Biochemist: The target is a protein containing a CMP/dCMP-type deaminase domain. Its sequence is MTDKQDLYFLGMAQYCSTASKDPSTKTGAVIVAPNGSVVGTGYNGFPQGMSDADENWNNREEKYSRVVHCEVNALIFAARAIPEGSTLYTYPFMSCDRCIVQMLQAGIKRFVAPTATKEQNERWGAAFARTREYILECGGELVEYYNH

The starting design, a 66-residue minibinder, is LHKVIFSRKELNEENLRRYYDALFYNYGIEDPREASRILVEFIERQGVDTSQFSPDFQELLRLSRQ

Folding the sequences together gives this model.
């Protein structure tokens, strides 16, 4: 995958995130085969058929117990089995440690995301550090894009 | 636009410098010595041999001891 291709699919993941109803953190994911075909897309949200009432989104306990992360949704709704050599793109930051183990178990070994912001790293940096370690431990690759 | 590659085959001097930059400028680490300590710990956990890296990189790693 070239930088141009990676940035293209990160843009697609960003657009997917705009569909999220989460008032605080909107995330998007795209799974891409080695030939450039899109295998699946997702954004964070409640399961299909579950109420989107404001009280469920605005109460942390209710939201966290209900929400499905974007990369998990992308995997669940994948159009076909995940081809070997597929890449997971996530926006606006990398998968957390709990989701990354599921992506690795699904056979995904290449991951691309923007570098998290200072605020996001203050909140989730320990989980992101574990994500990097787990990817490396499984012989995978993580590419983080950043500006400064 | 810059990138850092976390892959055992790509943990070279260039990518580790980019990781240090990201720690300092993007991840909110304000103290270069703290950023260096995080980098050194990562290098040690991954088992990267840095003995052949440039003198400038060796100086960057030495910040961890200050």
């Amino acid at each position: 995958m070239t930088d141009k291709q990676d940035l293209y699919f990160l843009g697609m993941a960003q657009y997917c995130s705009t569909a999220s109803k989460d008032p605080s953190t909107k995330t998007g994911a795209v799974i891409v085969a080695p030939n450039g075909s899109v295998v699946g897309t997702g954004y964070n949200g409640f399961p299909q058929g579950m109420s989107d009432a404001d009280e469920n989104w605005n109460n942390r306990e209710e939201k966290y117990s209900r929400v499905v992360h974007c990369e998990v949704n992308a995997l669940i709704f994948a159009a076909r089995a995940i081809p070997e050599g597929s890449t997971l793109y996530t926006y606006p930051f990398m998968s957390c440690d709990r989701c990354i183990v599921q992506m690795l178990q699904a056979g995904i070994k290449r991951f691309v995301a923007p570098t998290a912001t200072k605020e996001q790293n203050e909140r989730w940096g320990a989980a992101f550090a574990r994500t990097r370690e787990y990817i490396l431990e499984c012989g995978g690759e993580l590419v983080e894009y950043y500006n400064h | 636009l810059h990138k850092v590659i976390f892959s055992r085959k790509e943990l070279n001097e260039e990518n580790l410098r980019r990781y240090y930059d990201a720690l300092f400028y993007n991840y909110g680490i304000e103290d270069p010595r703290e950023a260096s300590r995080i980098l050194v710990e990562f290098i040690e956990r991954q088992g990267v041999d840095t003995s052949q890296f440039s003198p400038d990189f060796q100086e960057l790693l030495r910040l961890s001891r200050q």

Where do they meet?

Structural biologist: The binder's first strand pairs with the target's strand from Glu141 to Tyr146. Its helices reach the loop around Thr115 and the helix bearing Arg132 and Leu136. Residues numbered above 100 are always the target's. All structures and outcomes here are model predictions, plausible but unverified by measurement.

Biochemist: Each mutant is compared with the incumbent, the best binder so far. Take lysine in place of Phe6 and tryptophan in place of Gln46. Phe6, on the strand, rests against the target's Arg132, Leu142 and Glu144; Gln46, on the second helix, touches Leu136. Favourable or unfavourable?

Structural biologist: Strongly unfavourable, by prediction, with no reliable bound arrangement. Lysine may be repelled by Arg132, or tryptophan may crowd Leu136; the effects cannot be separated.

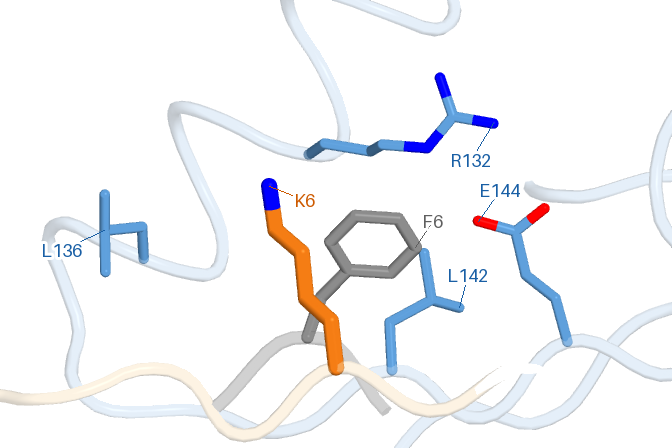
Lysine in place of Phe6 near Arg132, Leu142 and Glu144, with the old side chain gray, the new one orange and target residues blue. Throughout, dashed lines are the polar contacts of just the one model drawn; the text goes by what most predictions agree on, which may be fewer bonds.

Biochemist: Now alanine in place of Val4, a strand residue that pairs its backbone with the target's Glu144 and leans on Tyr146. Tighter or looser?

Structural biologist: Predicted looser. The backbone bond survives, but alanine misses Tyr146, which binder Asp21 now touches. Valine's branched side chain also suits a strand better, which may matter.

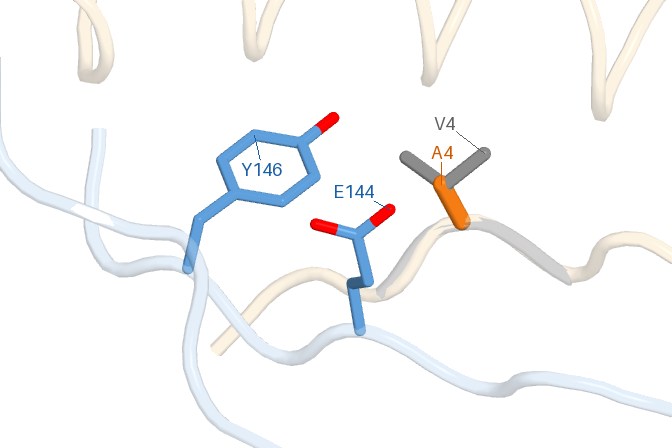
Alanine in place of Val4, with target Glu144 and Tyr146.

Biochemist: Asn26, on the first helix, touches the target's Thr115 and Tyr146 and hydrogen-bonds to the backbones of Lys118 and Asn147. What does serine in place of Asn26 do to engagement?

Structural biologist: Probably much stronger engagement, making this the incumbent. Serine keeps the Lys118 and Tyr146 contacts, gives up Asn147 and hydrogen-bonds to Thr115. Its short side chain seems to fit this loop better, outweighing binder Val4's lost contact with Tyr146.

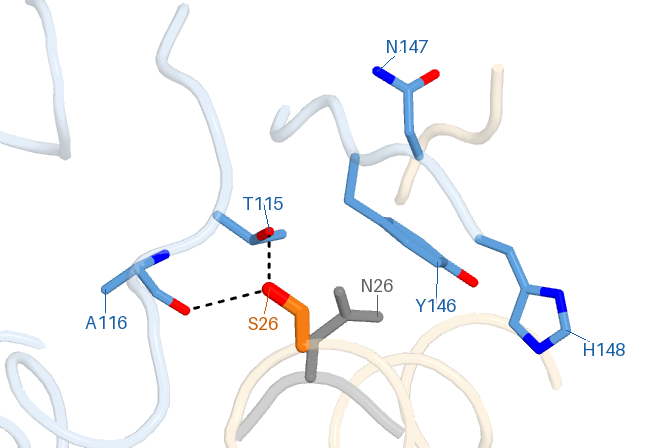
Serine in place of Asn26, with target Thr115, Tyr146 and Asn147.

Biochemist: The strand's Lys3 lies against the target's Val143 and Tyr145 and forms a salt bridge with target Asp3. Does glutamate in place of Lys3 outperform the incumbent?

Structural biologist: No, it is predicted to underperform badly, with no dependable docking. Putting an acid opposite target Asp3 presumably turns attraction into repulsion.

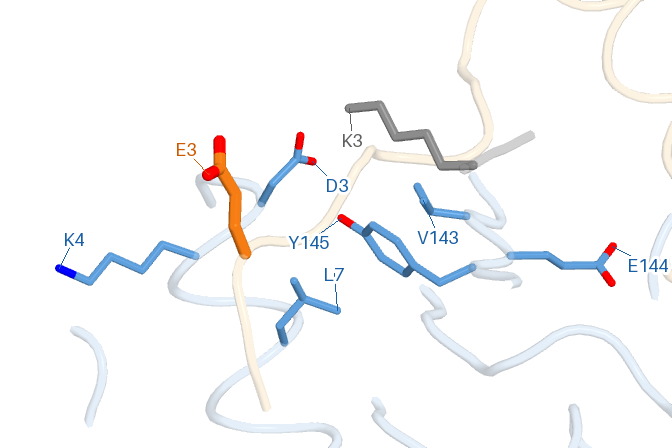
Glutamate in place of Lys3, overlaid on the earlier design's pose, with target Asp3, Val143 and Tyr145.

Biochemist: Does methionine in place of Phe6, the ring against the target's Arg132, Leu142 and Glu144, help or harm?

Structural biologist: It harms predicted binding greatly. Methionine keeps the backbone bond and packing with Leu142 but loses Arg132 and Glu144. Hydrophobicity alone seems insufficient; a flat ring probably covers those side chains better.

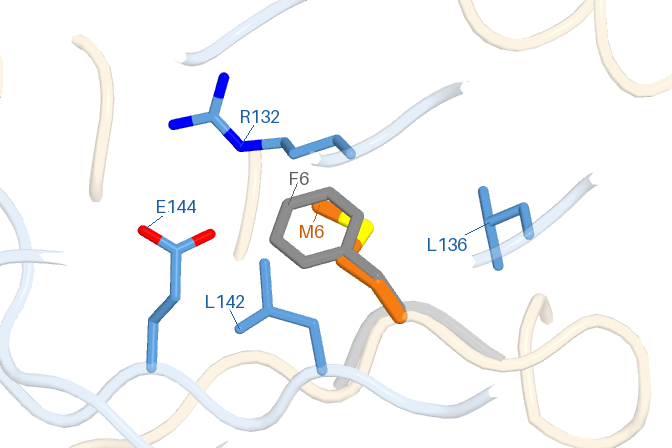
Methionine in place of Phe6, with target Arg132, Leu142 and Glu144.

Biochemist: Next, lysine in place of His2 and tyrosine in place of Phe6. His2 pairs its backbone with the target's Tyr146 and touches both it and His148; Phe6 sits as before. What is the expected outcome?

Structural biologist: Likely improved, and both edits enter the incumbent. The old contacts at both positions persist. Lys2 adds a hydrogen bond to His148, while Tyr6 adds one to Glu144 and reaches Leu136. Elsewhere, binder Tyr19 meets Arg132 as Tyr27 leaves it, and Asp21 bonds to Tyr146. A hydroxyl plausibly suits the acidic Glu144, but neither edit can claim the gain alone.

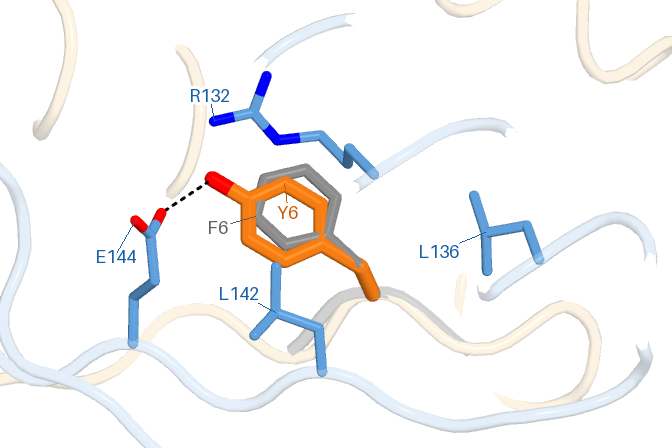
Tyrosine in place of Phe6, with target Arg132, Leu136, Leu142 and Glu144.

Biochemist: Val4 again touches the target's Tyr146 and still pairs with Glu144. Is asparagine in place of Val4 favourable?

Structural biologist: Highly unfavourable in the model, which finds no convincing complex. Asparagine is polar and a poor strand former. Like alanine, it probably supports the pairing less well than valine.

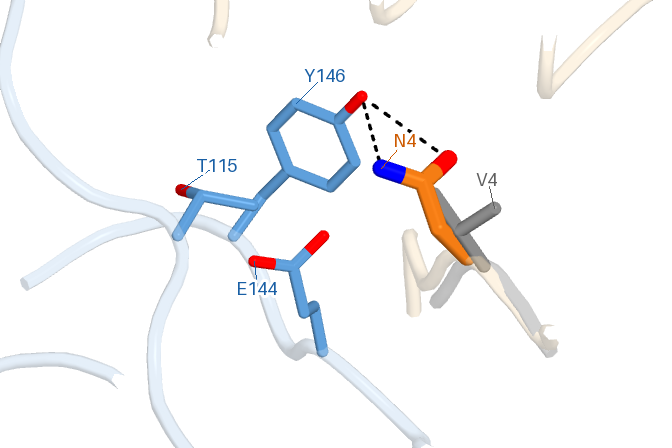
Asparagine in place of Val4, with target Thr115, Glu144 and Tyr146.

Biochemist: Consider tyrosine in place of Lys3 and aspartate in place of Phe42. Lys3 bridges to target Asp3, and Phe42, on the second helix, rests on Arg132 and Leu136. Tighter or looser?

Structural biologist: Predicted far looser, with no trustworthy placement. Tyrosine cannot form the salt bridge, and aspartate puts a charge against the greasy Leu136. Either could be responsible.

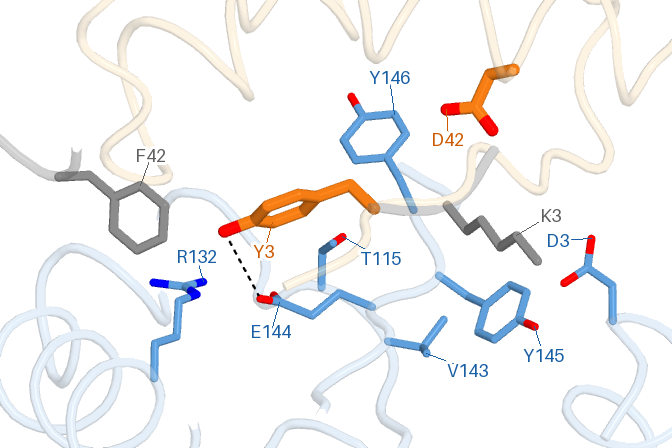
Tyrosine in place of Lys3 and aspartate in place of Phe42, with target Asp3, Arg132, Val143 and Tyr145.

Biochemist: What about engagement with arginine in place of Tyr6 and phenylalanine in place of Tyr19? Both tyrosines touch the target's Arg132, Tyr19 from the first helix, and Tyr6 also bonds to Glu144.

Structural biologist: Probably much weaker; the model cannot settle on a binding mode. Arginine beside Arg132 may be repelled, though the lost hydroxyl of Tyr19 could also contribute.

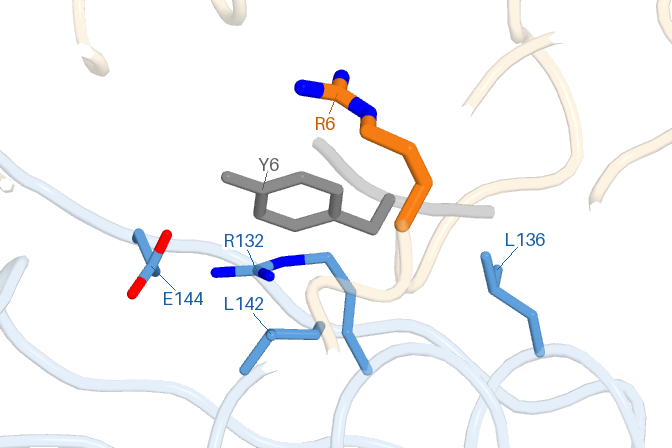
Arginine in place of Tyr6, overlaid on the earlier design's pose, with target Arg132, Leu136, Leu142 and Glu144.

Biochemist: Does asparagine in place of Lys3, the salt-bridge partner of target Asp3, outperform the incumbent?

Structural biologist: No, predicted binding falls far short. Asparagine hydrogen-bonds to target Asp3 and still touches Val143 and Tyr145, but the salt bridge goes, as do the binder's Lys2 bond to His148, Asp21 bond to Tyr146 and Tyr19 contact with Arg132. Every replacement tried for Lys3 removes its positive charge, suggesting that the charge matters.

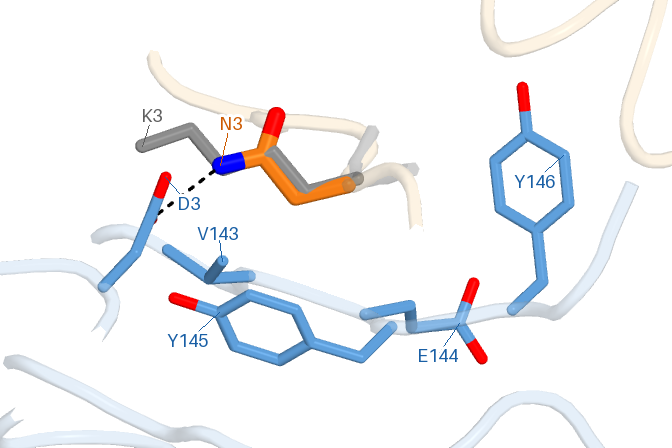
Asparagine in place of Lys3, with target Asp3, Val143 and Tyr145.

Biochemist: Take serine in place of Asp21 and glycine in place of Ala22. Both first-helix residues touch the target's Tyr146, and Asp21 hydrogen-bonds to it. Help or harm?

Structural biologist: Severe predicted harm, leaving no credible docked structure. Smaller residues may leave Tyr146 uncovered, and glycine can loosen a helix, but the blame cannot be assigned.

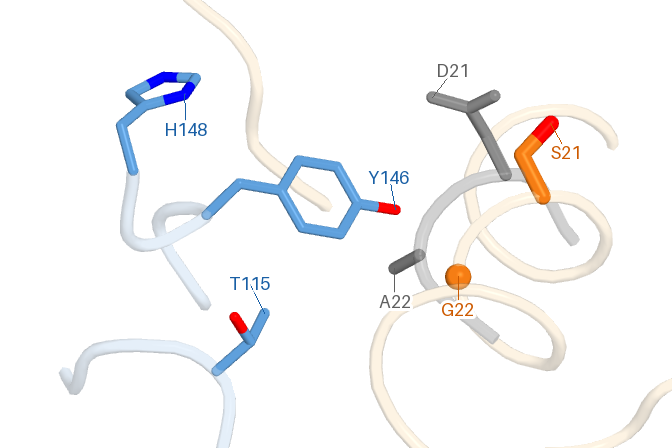
Serine in place of Asp21 and glycine in place of Ala22, with target Thr115, Tyr146 and His148.

Biochemist: What is expected from tryptophan in place of Tyr19, which touches the target's Arg132?

Structural biologist: Likely much impaired. Tryptophan still touches Arg132, and the binder gains contacts with Tyr146 and Asn147, but its Phe42 leaves Arg132 and Tyr6 leaves Leu136. The larger ring may displace its neighbours, though these shifts hardly explain so large a drop.

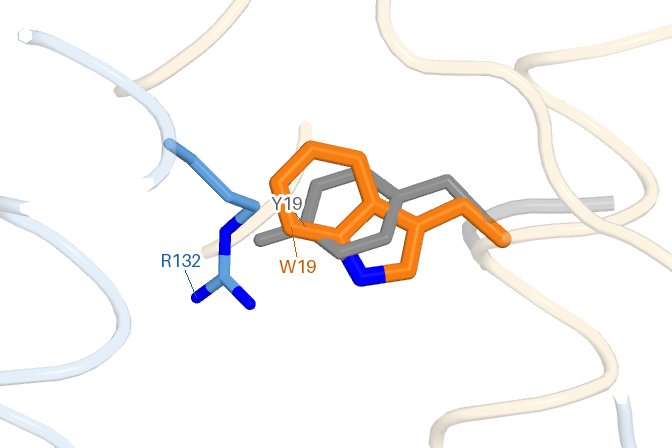
Tryptophan in place of Tyr19, with target Arg132.

Biochemist: Asp21 touches and hydrogen-bonds to the target's Tyr146. Is glutamate in place of Asp21 favourable or unfavourable?

Structural biologist: Favourable, by prediction, so it joins the incumbent. Glutamate keeps those contacts and reaches His148. Binder Leu1 gains Tyr146 and Asn147, and Arg8 gains Glu137, though Lys2 loses its bond to His148. The extra length probably improves the fit, and glutamate also suits helices better.

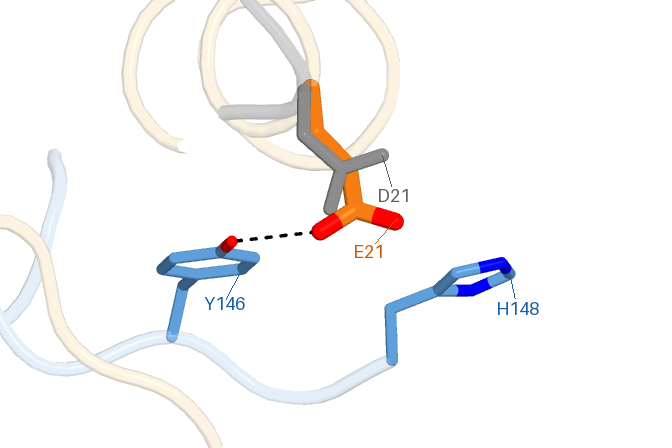
Glutamate in place of Asp21, with target Tyr146 and His148.

Biochemist: Tyr25, on the first helix, lies against the target's His148. With methionine in place of Tyr25, is the mutant tighter or looser?

Structural biologist: Much looser, the model predicts. Methionine touches Tyr146 instead, and the contacts just gained by binder Leu1 and Arg8 vanish. A flexible chain may be a poor substitute for a ring against histidine.

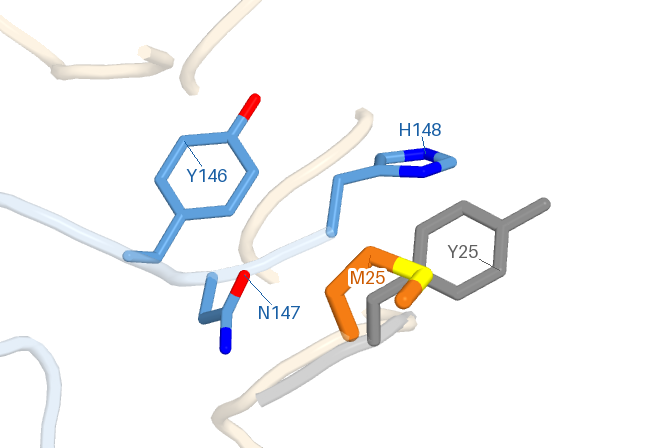
Methionine in place of Tyr25, with target Tyr146, Asn147 and His148.

Biochemist: And how does engagement respond to asparagine in place of Tyr25, that same neighbour of the target's His148?

Structural biologist: It is probably far weaker. Asparagine misses His148 and only grazes Tyr146. The same Leu1 and Arg8 contacts go, although binder Leu1 gains target Asp3 and Ala22 bonds to Tyr146. Greasy and polar replacements both fall short, which points to the ring's size and shape.

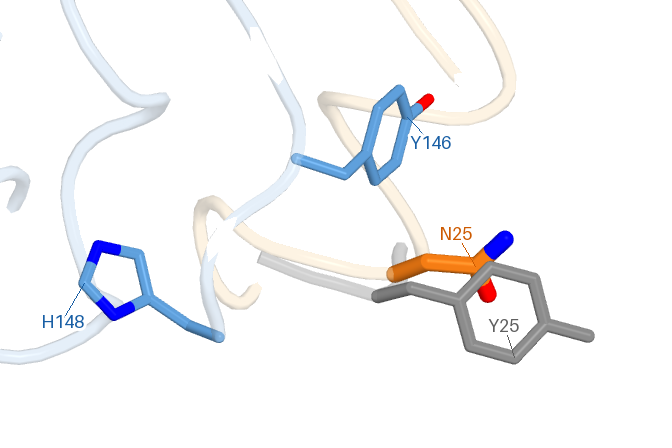
Asparagine in place of Tyr25, with target Tyr146 and His148.

Biochemist: Take proline in place of Tyr6 and glutamate in place of Arg45. Tyr6 touches the target's Arg132, pairs its backbone with Leu142 and bonds to Glu144; Arg45, on the second helix, forms a salt bridge with Glu133. Does this mutant outperform the incumbent?

Structural biologist: No, it is predicted to do far worse, with no well-defined complex. Proline lacks both the aromatic ring and the backbone NH used in strand pairing, while glutamate would face another acid. Either might suffice.

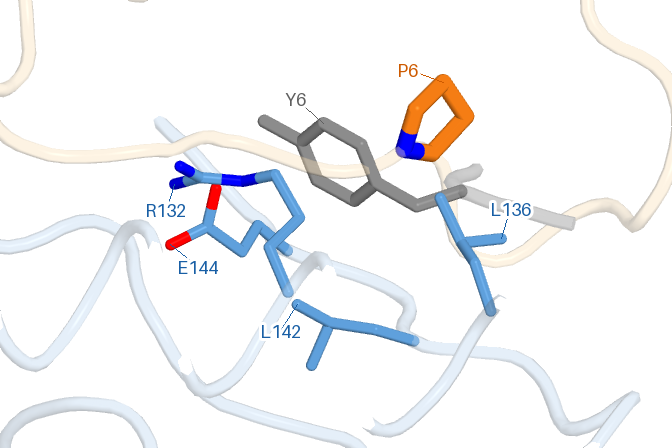
Proline in place of Tyr6, overlaid on the earlier design's pose, with target Arg132, Leu142 and Glu144.

Biochemist: Which design is best overall?

Structural biologist: The one carrying Lys2, Tyr6, Glu21 and Ser26. It is predicted to bind far better than the start, with a confidently modelled interface. Its sequence is LKKVIYSRKELNEENLRRYYEALFYSYGIEDPREASRILVEFIERQGVDTSQFSPDFQELLRLSRQ

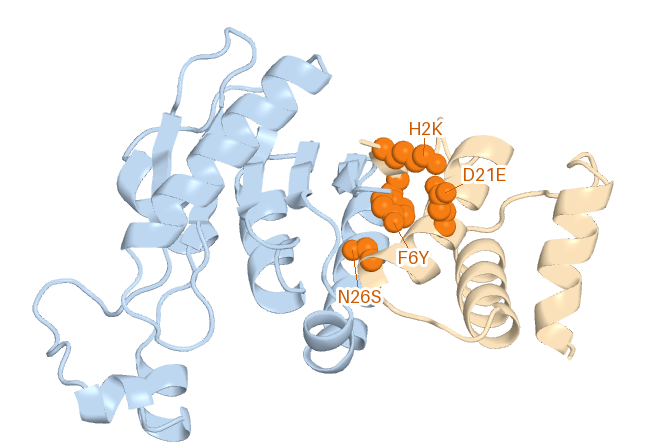
The whole final complex, target pale blue and binder pale orange, with side chains that differ from the start as orange spheres.

Biochemist: So what does this target want from a binder?

Structural biologist: The predictions favour a strand paired through binder positions 2, 4 and 6 with the target's Tyr146, Glu144 and Leu142. Along it, they favour lysine at 3 facing target Asp3, valine at 4, and an aromatic ring at 6 between Arg132 and Glu144. Tyrosine there improves the prediction together with lysine at 2.

On the first helix, they favour tyrosine at 19 against Arg132, glutamate at 21 reaching Tyr146 and His148, tyrosine at 25 against His148, and a small serine at 26 bonding to Thr115. Binder Ala22, Phe42, Arg45 and Gln46 also make contact, but change only in paired edits, so their individual worth is uncertain.

The predictions argue against removing the positive charge at 3, putting small or polar residues at 4, enlarging the ring at 19, or giving up the aromatic rings at 6 and 25.